Biochemist: The target is the response regulator receiver domain protein (CheY) from Pararhodospirillum photometricum.

Target sequence: MHRSTLTLPLCLEALMAQILLVDDVRLVRATLAKFLASVGHEVAQTDSVAAALNHVESHPVHLVITDLWMPEADGRTLIRTLAQRRPRLPVIAITGGSPGITETDSLEVALAAGAVSVLMKPVTRQDLLGAVDQALCSVRESAAR

Starting antibody Fv, numbered sequentially along each chain: VH: QVQLVQSGAEVKKPGSSVKVSCKASGGTFGNDEFSWVRQAPGQGLEWMGSIVLNSRATNYAQKFQGRVTITADESTSTAYMELSSLRSEDTAVYYCARTSRSGETHWGQGTLVTVSS VL: DIQMTQSPSSVSASVGDRVTITCRASQGVLFYLNWYQQKPGKAPKLLIYAAVRLASGVPSRFSGSGSGTDFTLTISSLQPEDFATYYCQQDNFKSTFGQGTKVEIK

Structural biologist: The structures and binding changes are all computed predictions, not laboratory measurements.

Biochemist: What would you expect light-chain F93N to do to binding, if anything?

Structural biologist: F93, in CDR-L3, lies against target E57, S58, H59 and P60. Predicted binding weakens greatly. No reliable pose emerges, perhaps because a small polar amide cannot cover that stretch.

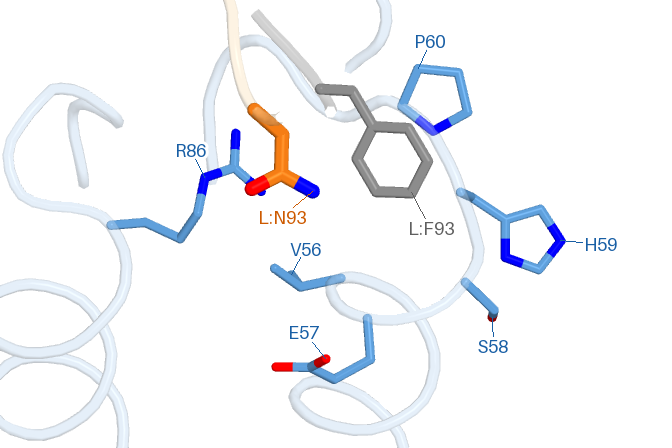
Light-chain F93N beside target V56 through P60, with the old side chain gray, the new one orange and target residues blue. The close-ups each come from a single predicted structure, whose polar contacts are dashed; some don't hold up in repeat predictions, and the text doesn't count them.

Biochemist: Should I expect light-chain F93L to leave binding intact, or change it?

Structural biologist: It removes the same ring, and the predicted change is much for the worse. Placement is again uncertain, suggesting that hydrophobicity alone cannot replace a broad aromatic face.

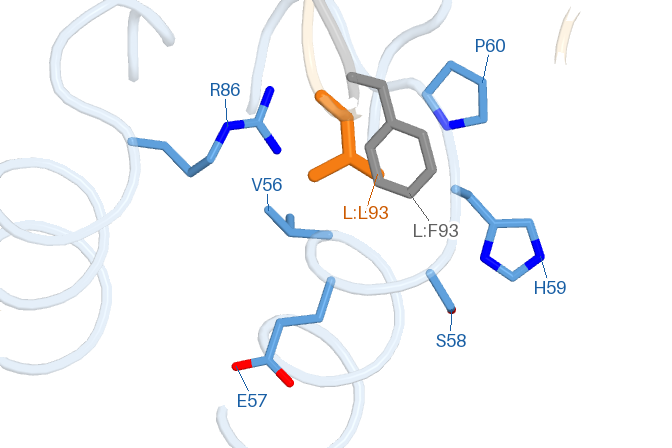
Light-chain F93L beside target V56 through P60 and R86.

Biochemist: Is the variant with heavy-chain R101L and light-chain Y32W predicted to bind more tightly than the parent sequence?

Structural biologist: R101, in CDR-H3, grazes target R88, and Y32, in CDR-L1, touches target H62 and V139. Predicted binding is about the same. The leucine meets target P87, and the tryptophan covers target R88, V139 and A143. Neither substitution is kept.

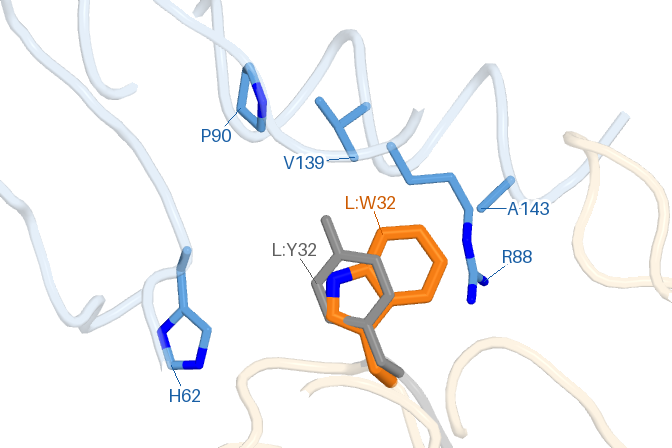
Light-chain Y32W with target H62, R88, V139 and A143.

Biochemist: What would light-chain Y49F and F93L do together?

Structural biologist: Framework Y49 hydrogen-bonds to the backbone of target A143, while F93 covers target E57 through P60. Expect much weaker binding. No dependable pose forms, but F93L alone does that too, so the hydroxyl's importance is unclear.

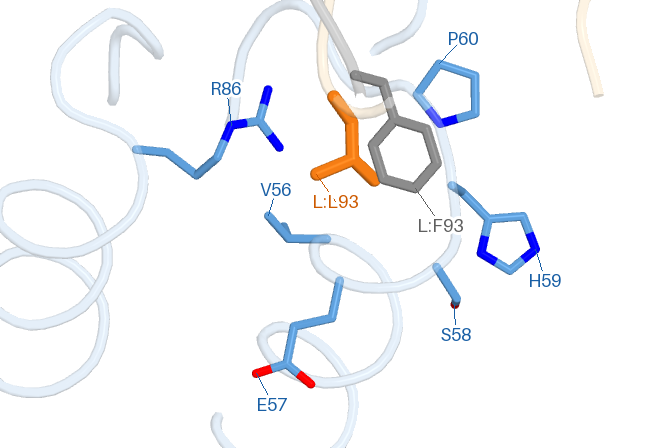
Light-chain F93L with target V56 through P60.

Biochemist: Would you expect light-chain Y32N, R53F, D91E and F93L to leave binding intact?

Structural biologist: Besides the Y32 and F93 contacts, this involves R53, which touches target A144, and D91, which forms a salt bridge and a backbone hydrogen bond with target R88. Predicted binding falls sharply, leaving the placement unresolved. Losing the F93 ring could suffice to explain it.

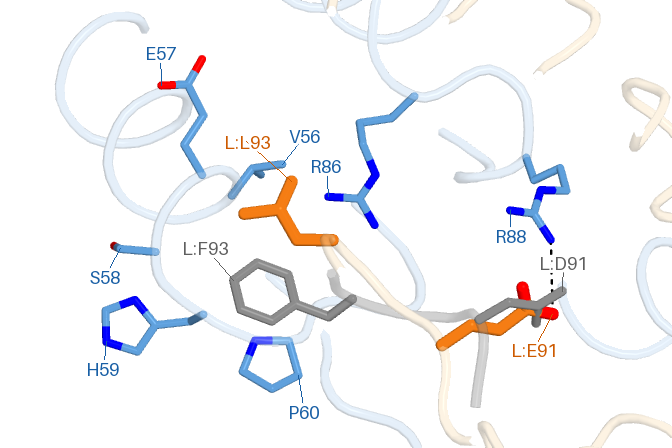
Light-chain F93L and D91E with target E57 through P60 and R88.

Biochemist: Is heavy-chain A57G with light-chain L30F, D91G and N92Y expected to bind more tightly?

Structural biologist: A57 touches target R85, L30 touches target A17 and H62, and D91 pairs with target R88. N92 hydrogen-bonds to target H62 and, through its backbone, to target R86. Modelled binding is far weaker. Without a trustworthy pose, I cannot single out a substitution.

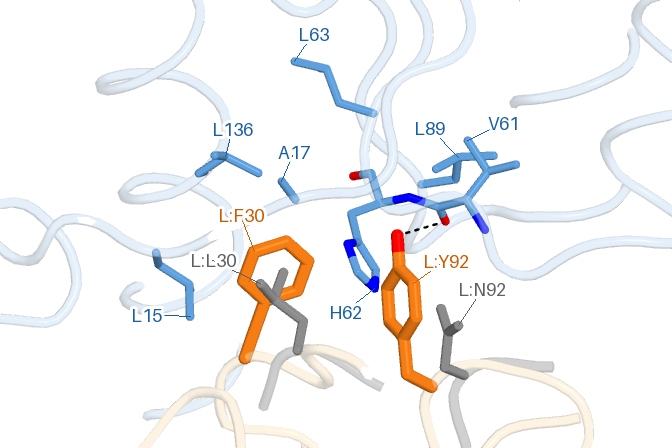
Light-chain N92Y and L30F near target L15, A17 and H62.

Biochemist: What do you expect from light-chain G28S and F31D?

Structural biologist: In CDR-L1, the G28 backbone hydrogen-bonds to target H62, and F31 nestles among target L15, L136, V139 and R140. I expect a large loss of binding. The pose is uncertain, though a carboxylate would plausibly suit that mostly hydrophobic patch poorly. The serine may also contribute.

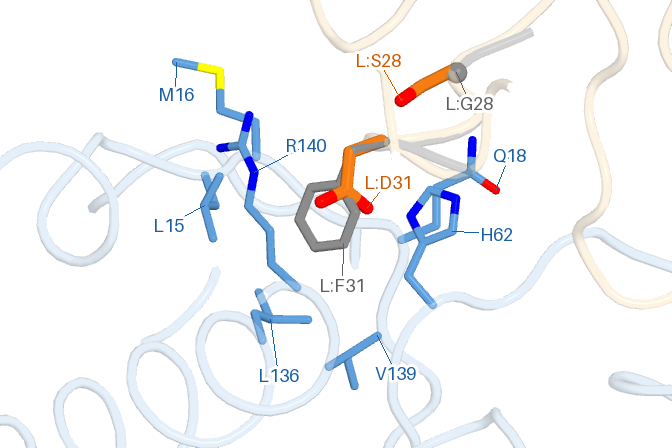
Light-chain F31D and G28S, laid onto the parent's pose, with target L15, H62, L136 and V139.

Biochemist: Should I expect light-chain D91L alone to change binding?

Structural biologist: It removes the charge that pairs with target R88, and predicted binding is much worse. There is no convincing pose, so this parent sequence may depend on a polar partner for that arginine.

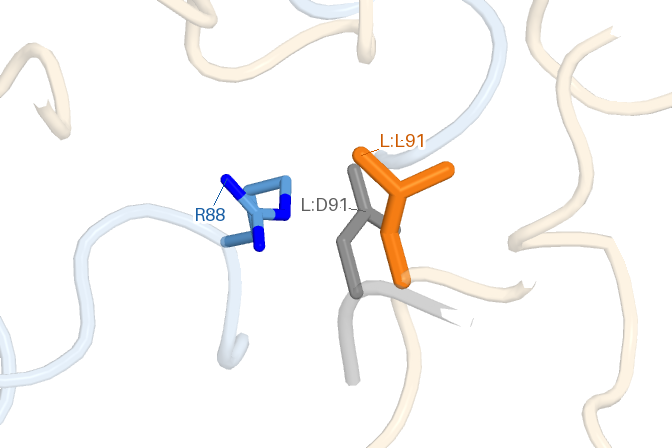
Light-chain D91L beside target R88.

Biochemist: Is modelled binding tighter with light-chain V29L, L30S, Y32E and N92Y?

Structural biologist: All four original residues contact target H62, V29 only marginally. Predicted binding is far weaker, with no settled placement. Disturbing the histidine's surroundings may be responsible, but the effects cannot be separated.

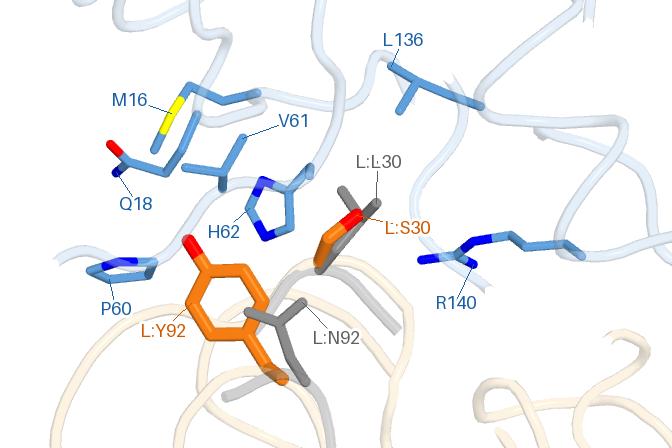
Light-chain N92Y and L30S near target P60, V61 and H62.

Biochemist: How would heavy-chain T58A with light-chain V29L, N92L and S95Y affect predicted binding?

Structural biologist: T58 and S95 have no consistent target contact, while V29 skims target H62 and N92 hydrogen-bonds to it. Computed binding drops greatly. L92 rests on target P60 and H62 and keeps its backbone bond to target R86, but loses the histidine bond. Y95 hydrogen-bonds to target R88. Elsewhere, light-chain L30 loses target A17 and light-chain F31 loses target V139. These losses may outweigh the gains, which include bonds to the target backbone at P87 and R88.

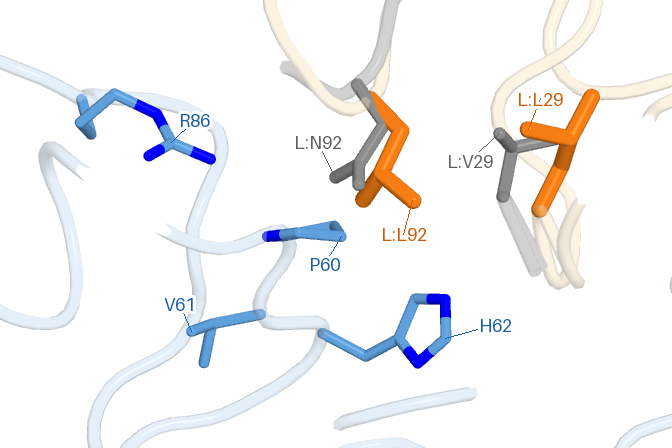
Light-chain N92L and V29L with target P60, H62 and R86.

Biochemist: Is heavy-chain R101L by itself expected to leave binding intact?

Structural biologist: The arginine only brushes target R88, yet predicted binding becomes much worse. Leucine again reaches target P87, so the contacts don't explain it. Since the pair with light-chain Y32W is neutral, the tryptophan appears to compensate.

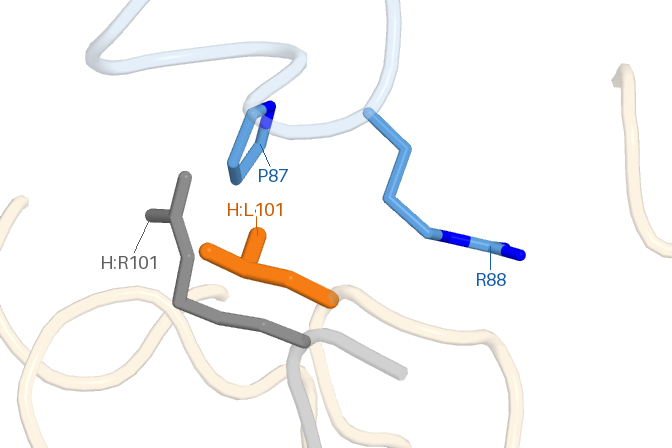
Heavy-chain R101L beside target P87 and R88.

Biochemist: Is the light-chain V29Q and Y32E variant expected to bind more tightly?

Structural biologist: V29 sits at the edge of target H62, and Y32 contacts both that histidine and target V139. The variant is predicted to bind much less tightly. The pose is unreliable; trading an aromatic ring for a charge beside valine is one possible cause.

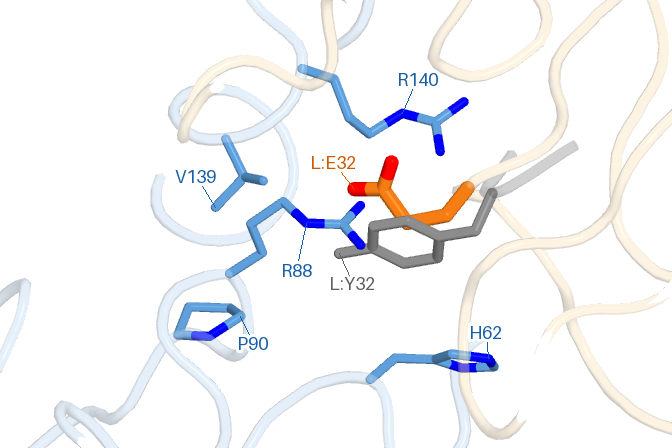
Light-chain Y32E with target H62, R88 and V139.

Biochemist: What would light-chain G28F do?

Structural biologist: The glycine offers its backbone to target H62. Expected binding is far weaker, with no credible pose. A bulky ring may crowd this approach or distort the loop. The parent sequence is still the starting one.

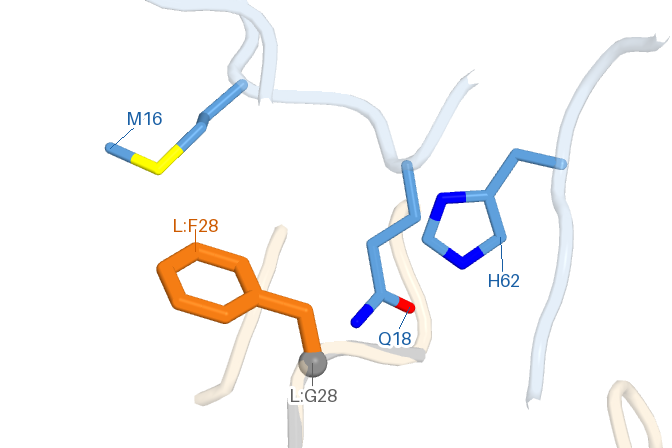
Light-chain G28F with target M16, Q18 and H62.

Biochemist: Should I expect a change from heavy-chain A57Y and R101L with light-chain Y32W and N92V?

Structural biologist: A57 touches target R85, R101 grazes target R88, and Y32 and N92 both meet target H62. Predicted binding improves, and this becomes the parent sequence. Heavy-chain Y57 lies against target R85 and hydrogen-bonds to target E57. L101 meets target P87, W32 meets target V139, and V92 retains the backbone bond to target R86. Because R101L with Y32W is neutral, A57Y, N92V or both probably supply the gain.

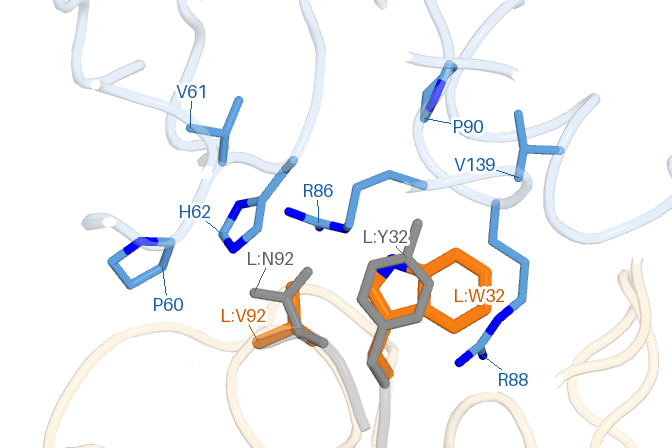
Light-chain Y32W and N92V with target H62, R86, R88 and V139.

Biochemist: Does adding light-chain D91L to this parent sequence tighten modelled binding?

Structural biologist: D91 still forms its salt bridge with target R88. Predicted binding is tighter, and the substitution is kept. L91 hydrogen-bonds to that arginine through its backbone, and the pose shifts. Heavy-chain L101 gains target R140, light-chain F31 trades target R140 for L8, and light-chain R53 reaches target L6. The altered neighbours may permit an arrangement unavailable to the starting sequence.

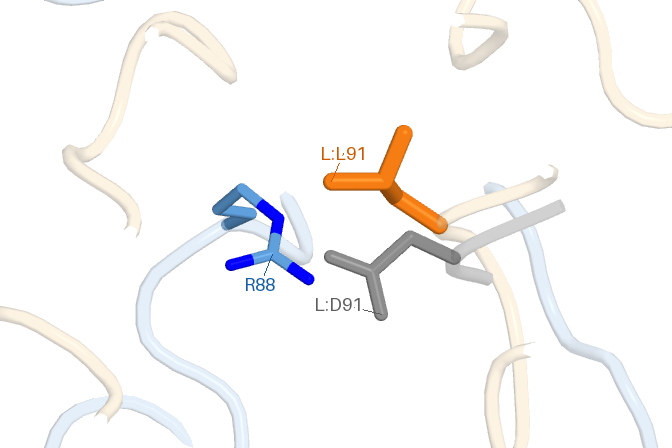
Light-chain D91L with target R88.

Biochemist: What, if anything, would heavy-chain S102T do?

Structural biologist: S102, in CDR-H3, touches target V139 and shares a backbone-to-backbone hydrogen bond with target R140. Predicted binding hardly changes, so serine stays. Threonine only skims target V139, suggesting that those contacts are dispensable here.

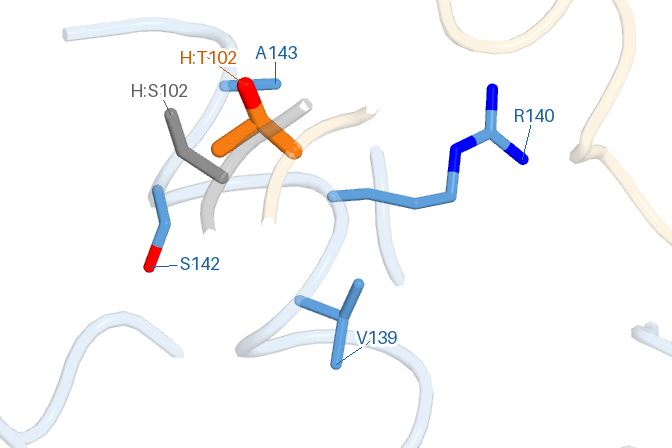
Heavy-chain S102T near target V139, R140, S142 and A143.

Biochemist: Would you expect heavy-chain S102T with light-chain S95Y to change binding?

Structural biologist: S102 has those same contacts, while S95, in CDR-L3, has no lasting target partner. Predicted binding improves, and both are kept. T102 lies against target V139 and E141, and Y95 hydrogen-bonds to target R88, although light-chain R53 loses target L6 and L8. As S102T alone is neutral, tyrosine probably makes the difference here, reaching an arginine that serine cannot.

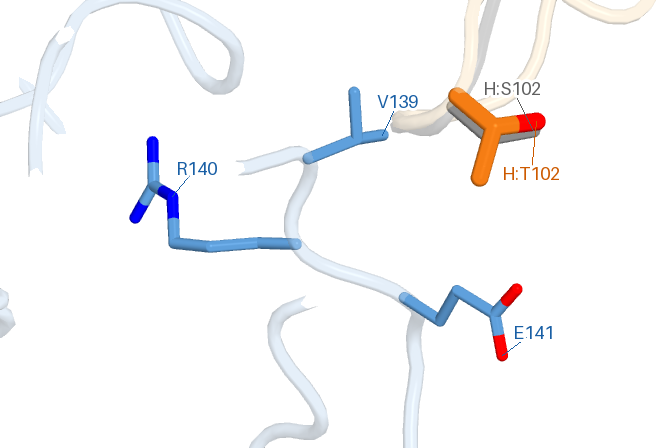
Heavy-chain S102T with target V139, R140 and E141.

Biochemist: Which design is best overall?

Structural biologist: That last variant, predicted to bind far better than the start, with a confidently modelled interface. It carries heavy-chain A57Y, R101L and S102T, and light-chain Y32W, D91L, N92V and S95Y.

Final sequence: VH: QVQLVQSGAEVKKPGSSVKVSCKASGGTFGNDEFSWVRQAPGQGLEWMGSIVLNSRYTNYAQKFQGRVTITADESTSTAYMELSSLRSEDTAVYYCARTSLTGETHWGQGTLVTVSS VL: DIQMTQSPSSVSASVGDRVTITCRASQGVLFWLNWYQQKPGKAPKLLIYAAVRLASGVPSRFSGSGSGTDFTLTISSLQPEDFATYYCQQLVFKYTFGQGTKVEIK

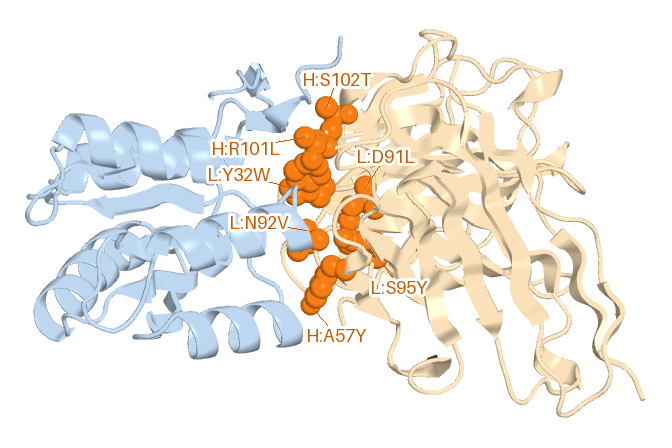
The final complex, with the target pale blue, the binder pale orange and side chains that differ from the start as orange spheres.

Biochemist: What does this target want from a binder?

Structural biologist: The predictions favor light-chain aromatics: F93 across target E57 through P60 and, on less direct evidence, F31 and W32 around target V139. They favor glycine at light-chain 28 beside target H62, and backbone hydrogen bonds from light-chain 91 and 92 to target R88 and R86, where hydrophobic side chains can serve. Target R88 keeps polar partners, finally light-chain Y95 and heavy-chain E33, while heavy-chain Y57 and L101 cover target R85 and P87.

They disfavor losing the ring at light-chain 93, adding bulk at light-chain 28 and, judging only from combined substitutions, placing acids at light-chain 31 or 32. Light-chain D91L and heavy-chain R101L are best avoided in isolation: each sharply lowers predicted binding in the starting sequence, yet both belong to the best design.